The starting design is an antibody Fv set against a largely helical face of a pectinesterase inhibitor domain-containing protein from Hevea brasiliensis. All structures and outcomes here, however plausible, are computed rather than measured.

Target sequence: MLLGSANAADVHSLAKSALGATTLQGGEVTKKMAELMMGKAADVVQTLTDCSQNYNVAMDKIKFATAALEAKVFNDVKVGITTAMTEAQSCEDGFKGASPMTADNTKFSQLCSISLSIAELAKN

Starting design: VH: QVQLQESGPGLVKPSETLSLTCTVSGFSISNSAADWIRQPPGKGLEWIGVISTDGSTDYNSALRSRVSITKDTSKNQFSLKLSSVTAADTAVYYCASGRVRSGGLISRLEYWGQGTLVTVSS VL: DVVMTQSPLSLPVTLGQPASISCKSSQSFTNIVLGLLFYWFLQRPGQSPRRLIYLISTRDSGVPDRFSGSGSGTDFTLKISRVEAEDVGVYYCLQDLGKQETFGGGTKVEIK

The two are predicted to dock like this:
Amino acid sequence: MLLGSANAADVHSLAKSALGATTLQGGEVTKKMAELMMGKAADVVQTLTDCSQNYNVAMDKIKFATAALEAKVFNDVKVGITTAMTEAQSCEDGFKGASPMTADNTKFSQLCSISLSIAELAKN
Amino acid sequence: QVQLQESGPGLVKPSETLSLTCTVSGFSISNSAADWIRQPPGKGLEWIGVISTDGSTDYNSALRSRVSITKDTSKNQFSLKLSSVTAADTAVYYCASGRVRSGGLISRLEYWGQGTLVTVSS
Amino acid sequence: DVVMTQSPLSLPVTLGQPASISCKSSQSFTNIVLGLLFYWFLQRPGQSPRRLIYLISTRDSGVPDRFSGSGSGTDFTLKISRVEAEDVGVYYCLQDLGKQETFGGGTKVEIK
């Protein structure tokens, strides 16, 4: 167990930090979408609008998961993070293989996955 | 290096069509969007409309019934037509655009022409 | 239709002093990405407008760091930390609302 020597408070703090990093990446994705929309790239405008709604939900769910972690309601942490990952994938899928945001969506999902893994350790 | 230049008649009679061309040098408009903006003498800026990279257009709702914006990539030009003009359409007319940045991002309203005064008068 | 209200309409300033310009949108936005499509322009006397700031707070190349933009929702601010003589002119905000773009009414900055 990689964290077997760490106490529960250290693991909880690490999970909180990972959710913070996930929040920051969501902000970077939103900024990327604004840059793409600023140019009015017509072939992606509707998909970017849908994507912005996906990330609005994802960011709300990361906020929900962060609060659930503070309250030690670990099922809600998992629900929030997995919902956020699903929304990021829906944004990616909306481009139908031609996404200008694959790297950004992938990083967000990886941070979600890391956050969930650390939160599972904090449960134990 | 990058230059936008508006051209067209400086005097247009009431009820006729105002027609302007924006010639772009320093980048290709093939993947660019362009805006038209006007400024009546002594007044503020009014957005007229935009033509997007795919040729689709959005217009100021107050002007929509009278405005047409087009582009001609072979001449590297954007064009504005405003029909049925009145004295209220007397203004300096600007075009504005931007070039493609790294990563394929398109900048908007980055470069502006010098503006051309169009007077609507009998 | 959305209205962008700038204040003040006229701003006499002393050289070297700070200045602040406000722009308020009549509507808040449901699309968090469109809410970021906000610009500031300067039109010096006898010149075309020049873009200063895009995406609320990003300065264009060659724009001095004494200019800063901020805001969210319906309220946006341009600040000049130390006004210089070359900063004279009319400042306009612009918000891109997707299918409509709306300029504010302008703020005239003058050295007193």

HC and LC mark the binder's heavy and light chains, each numbered sequentially. LC CDR1 lays hydrophobic side chains across target T30, M33, A34 and M37, while HC CDR3 covers target E35, L36, M38 and G39. In the adjoining target loop, K40 forms salt bridges with LC D96 and E101.

## Round 1: HC 106

Substituting I to Y at HC position 106 decreases predicted affinity. The isoleucine, in CDR3, rests on target G39. The variant cannot be placed reliably on the target, so contacts do not explain the loss. The starting sequence remains the working design.

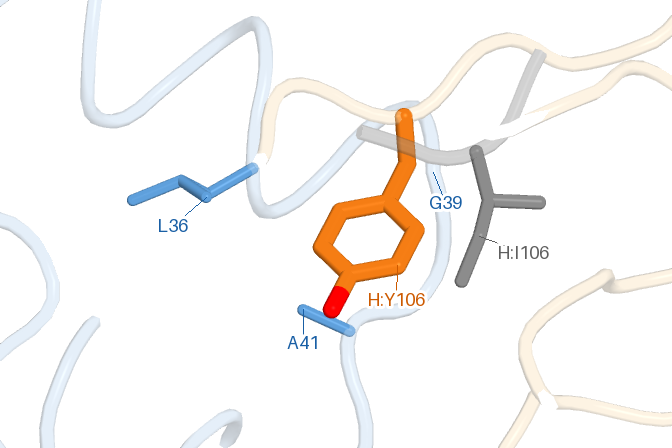
I to Y at HC position 106, with the old side chain gray, the new one orange, and target L36, G39 and A41 blue. Only one of the repeated predictions is pictured each time, with dashes for its possible hydrogen bonds; a bond that most other predictions lack is treated as absent in the text.

## Round 2: HC 33

A to I at HC position 33 is expected to hurt greatly. This CDR1 alanine only grazes target G39, and the variant has no dependable binding pose. A branched side chain may need more room than the site offers. Alanine stays.

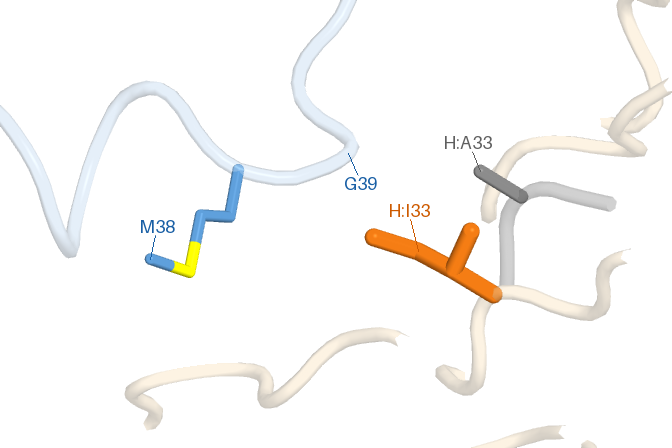
A to I at HC position 33, beside target M38 and G39.

## Round 3: HC 52

With S to G at HC position 52, the design is expected to be a much stronger binder. The CDR2 serine lies against target K40, whereas glycine only brushes G39 and K40. Nearby, HC S56 gains hydrogen bonds to the backbone of target K40 and A42, and HC R101 gains a salt bridge with target E35. Removing the side chain probably lets CDR2 settle against the target loop. The substitution enters the working design.

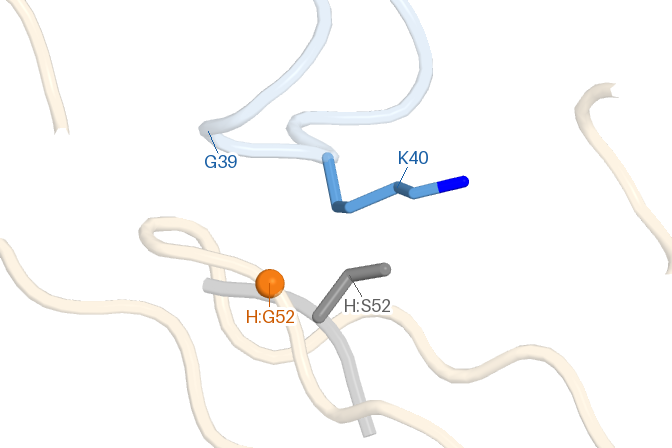
S to G at HC position 52, beside target G39 and K40.

## Round 4: LC 98

G to L at LC position 98 increases predicted affinity. This CDR3 position keeps its backbone hydrogen bond to target K40, and leucine adds contact with target V45, plausibly covering hydrophobic surface that glycine cannot reach. LC I32 also gains a backbone hydrogen bond to target N56 and contact with M59. Leucine is carried forward.

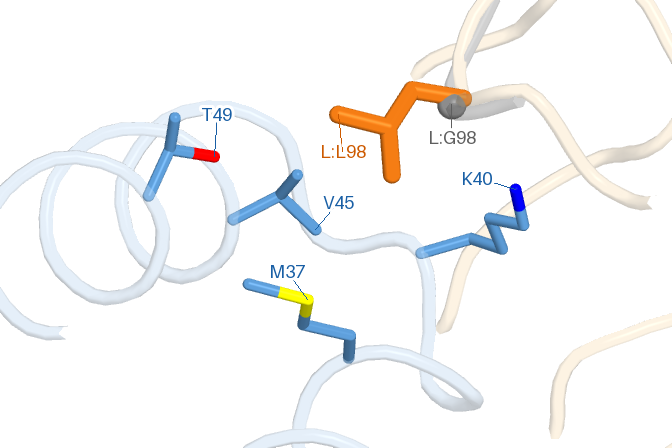
G to L at LC position 98, with target M37, K40, V45 and T49.

## Round 5: HC 33, 106 and 108

Three HC substitutions come together: A to I at position 33, I to Y at position 106 and R to G at position 108. The variant underperforms badly in silico. Isoleucine presses on target M38 and G39, which alanine only skims. Tyrosine gives up contact with target G39 but forms a backbone hydrogen bond with E35, and glycine loses most of arginine's contact with target M38 and K40. Round 2 makes isoleucine the likeliest cause, though the effects are not separated here. None is kept.

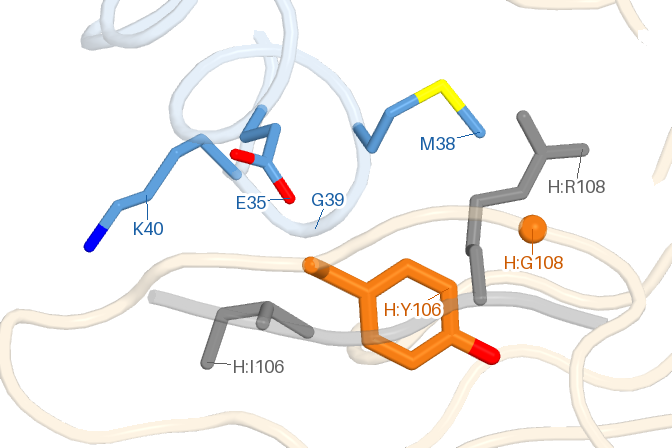
I to Y at HC position 106 and R to G at HC position 108, with target E35, M38, G39 and K40.

## Round 6: HC 33, LC 32 and 97

A to I at HC position 33 is combined with I to P at LC position 32 and L to T at LC position 97. Predicted affinity decreases sharply. HC I33 meets target G39, while HC T53 loses its backbone hydrogen bond to that residue, suggesting that the added bulk displaces CDR2. Proline still touches target N56 but loses the hydrogen bond to it, along with contacts to T30 and M59. Neither residue at LC 97 engages the target consistently. The working design is unchanged.

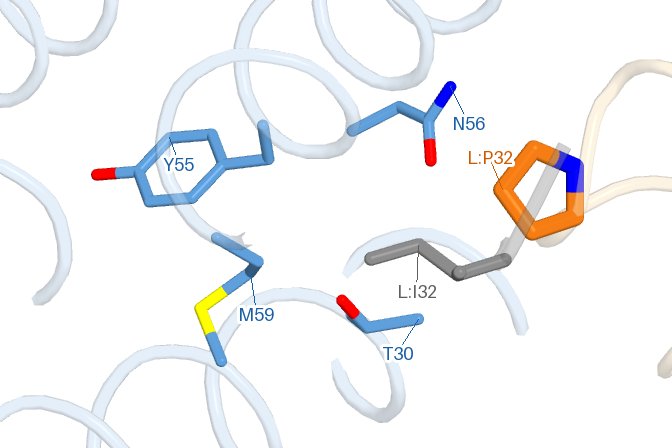
I to P at LC position 32, with target T30, Y55, N56 and M59.

## Round 7: HC 33

Tried alone on the working design, A to I at HC position 33 is expected to give a much weaker binder. Alanine's light touch on target M38 and G39 gives way to a complex with no reliable arrangement. This substitution could therefore account for the losses in rounds 5 and 6, and it is discarded.

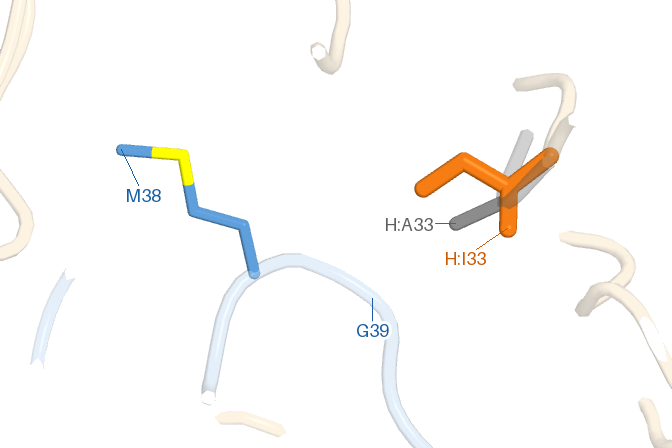
A to I at HC position 33, near target M38 and G39.

## Round 8: LC 98

L to F at LC position 98 is expected to hurt. Phenylalanine preserves the backbone hydrogen bond to target K40 and the contact with V45. However, LC N31 stops packing against target S52, and LC I32 loses its hydrogen bond to target N56. The larger ring may nudge LC CDR1 out of place. Leucine stays.

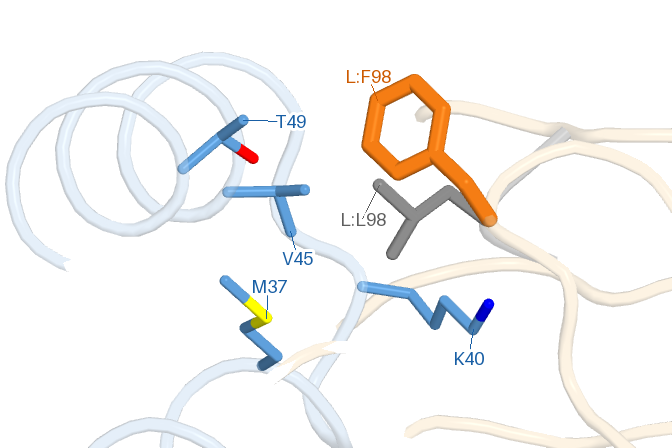
L to F at LC position 98, with target M37, K40, V45 and T49.

## Round 9: HC 108

R to P at HC position 108 leaves predicted affinity about the same. Arginine lies against target M38 and K40, bringing two positive charges close together. Proline keeps only the M38 contact, so relief from repulsion may offset lost packing. The working design retains arginine.

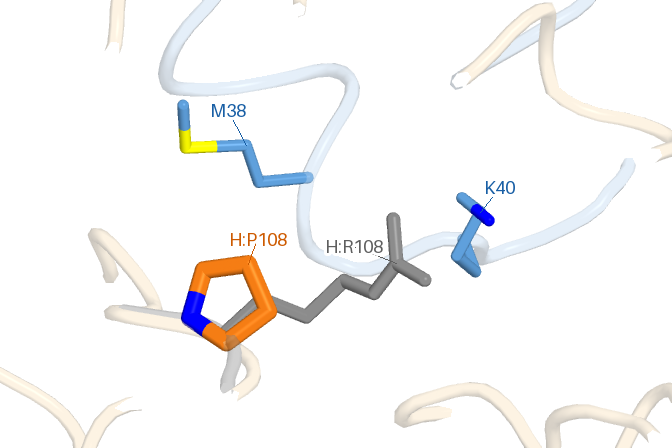
R to P at HC position 108, beside target M38 and K40.

## Round 10: HC 106

I to Y at HC position 106 makes little difference in silico this time. Tyrosine keeps isoleucine's contacts with target M38 and G39 and adds L36, without evident benefit, and is not adopted. The contrast with round 1 suggests that a substitution's effect depends on the surrounding interface.

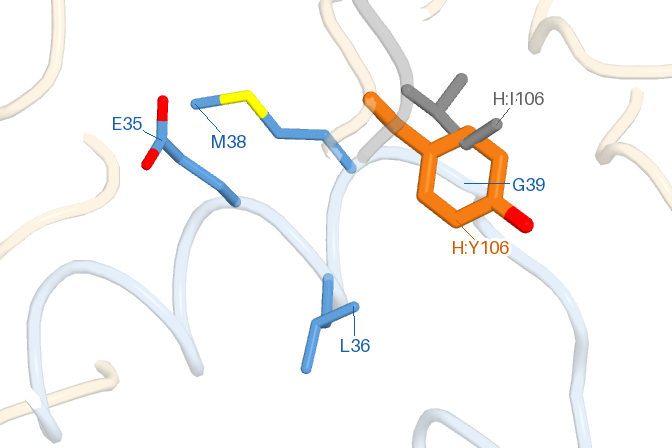
I to Y at HC position 106, with target E35, L36, M38 and G39.

## Round 11: HC 33 and 106, LC 32

A variant with A to I at HC position 33, I to Y at HC position 106 and I to P at LC position 32 is expected to be a far weaker binder. Both new HC residues contact target M38 and G39, but HC R108 leaves M38 and K40, and HC S56 loses its hydrogen bond to target A42. Proline again touches only target N56. Since tyrosine alone is tolerated, suspicion falls on HC I33 and possibly the proline. All are dropped.

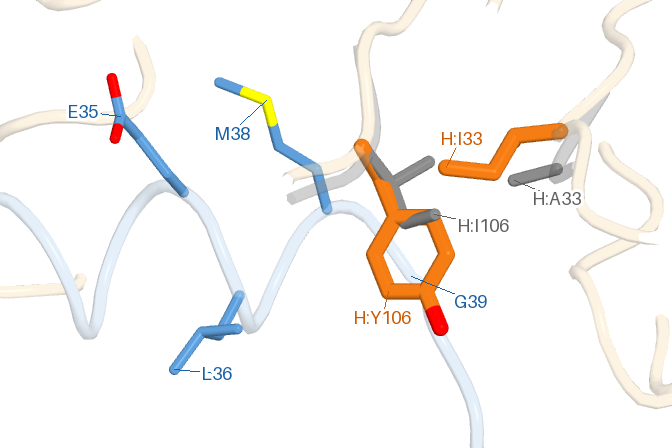
I to Y at HC position 106 and A to I at HC position 33, with target E35, L36, M38 and G39.

## Round 12: HC 53

After T to A at HC position 53, predicted affinity decreases. The backbone hydrogen bond from this CDR2 position to target G39 survives, but the packing against G39 disappears. A target glycine leaves its backbone exposed, and threonine seems to cover that surface better than alanine. Threonine is retained.

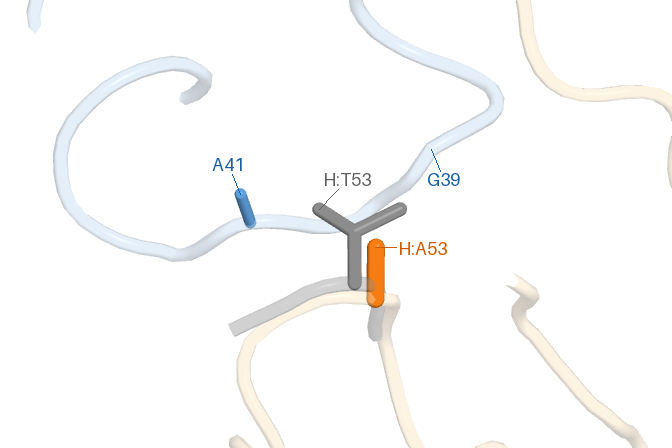
T to A at HC position 53, beside target G39 and A41.

## Round 13: HC 33 and 58, LC 32

Together, A to I at HC position 33, D to N at HC position 58 and I to P at LC position 32 are expected to hurt severely. HC D58 has no lasting target contact to lose, whereas LC I32 touches target T30, N56 and M59. No trustworthy pose emerges for comparison. HC I33 could explain the result by itself, so little can be inferred about its companions, and none is kept.

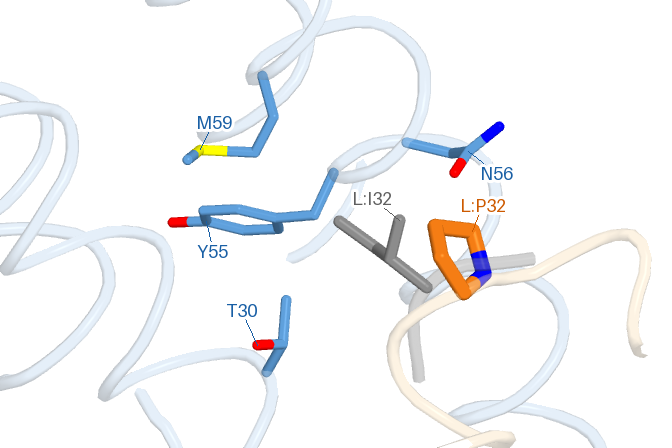
I to P at LC position 32, with the variant overlaid on the working design's pose near target T30, Y55, N56 and M59.

## Round 14: LC 32

With I to Y at LC position 32, the variant roughly matches the working design in silico. Tyrosine maintains the interactions with target N56 and M59, and trades contact with T30 for a hydrogen bond to D60. The site apparently has room for a ring, but the exchange looks even. Isoleucine stays.

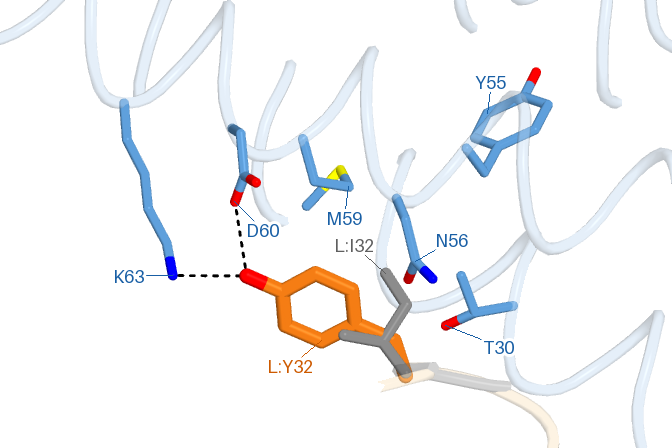
I to Y at LC position 32, with target T30, N56, M59 and D60.

## Round 15: HC 100, 106 and 108

HC CDR3 receives V to E at position 100, I to N at position 106 and R to G at position 108. This variant outperforms the working design in silico. Position 100 makes no persistent target contact before or after. Asparagine keeps the contacts with target M38 and G39 and adds a backbone-to-backbone hydrogen bond with E35. Glycine only grazes target M38, but removes the positive charge beside K40.

Elsewhere, LC L36 and L37 gain contacts with target K31 and M38, respectively, while HC S56 loses its bond to target A42. Reduced repulsion and a more pliable loop may be responsible, although no substitution can be credited individually. All three are carried forward.

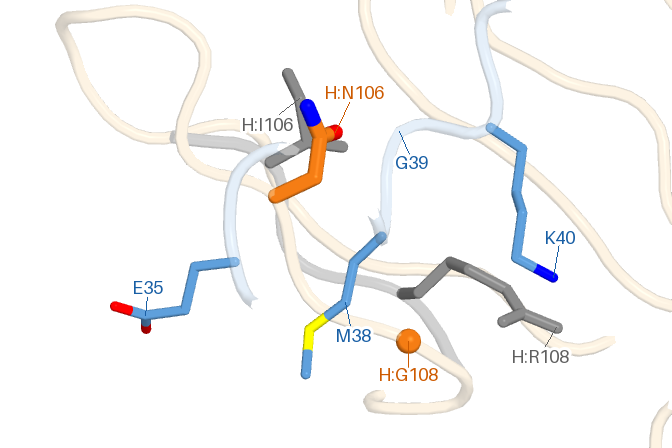
I to N at HC position 106 and R to G at HC position 108, with target E35, M38, G39 and K40.

## Round 16: HC 52

G to V at HC position 52 causes a large decrease in predicted affinity. Valine packs against target K40, which glycine hardly reaches. HC T53 loses its backbone hydrogen bond to target G39 and engages A41 and A42 instead, while HC A33 loses G39 and K40. As with serine, a side chain here appears to prevent a close fit. Glycine stays.

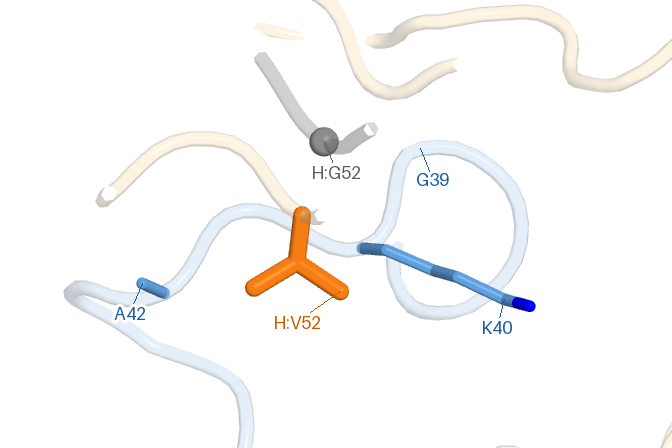
G to V at HC position 52, with target G39, K40 and A42.

## The final design

The best design comes from round 15 and is expected to be a much stronger binder than the start. Its new residues are HC G52, E100, N106 and G108, and LC L98.

Final sequence: VH: QVQLQESGPGLVKPSETLSLTCTVSGFSISNSAADWIRQPPGKGLEWIGVIGTDGSTDYNSALRSRVSITKDTSKNQFSLKLSSVTAADTAVYYCASGRERSGGLNSGLEYWGQGTLVTVSS VL: DVVMTQSPLSLPVTLGQPASISCKSSQSFTNIVLGLLFYWFLQRPGQSPRRLIYLISTRDSGVPDRFSGSGSGTDFTLKISRVEAEDVGVYYCLQDLLKQETFGGGTKVEIK

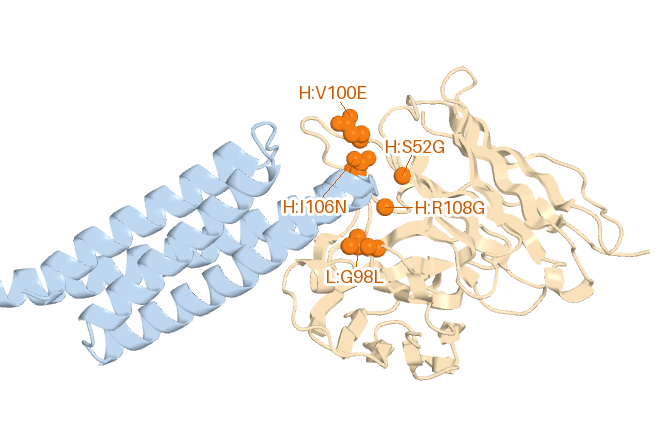
The final complex, with the target pale blue, the binder pale orange and side chains that differ from the start as orange spheres.

The predictions favor a binder that fits closely around target M38, G39 and K40. That means glycine at HC 52 and alanine at HC 33, with threonine at HC 53 covering target G39 and HC S56 bonding to the backbone of K40. Charges are paired: LC D96 and E101 meet target K40, and HC R101 meets target E35. HC E100, N106 and G108 are favored as a set, since removing the arginine by a change to proline brings no predicted gain.

Along the target helices, the predictions favor hydrophobic cover from LC CDR1, with isoleucine or tyrosine at LC 32, and leucine at LC 98 against target M37 and V45. They argue most strongly against isoleucine at HC 33 and serine or valine at HC 52, and also against alanine at HC 53 and phenylalanine at LC 98. Proline at LC 32 sheds contacts, but its cost is uncertain because it appears only alongside HC I33.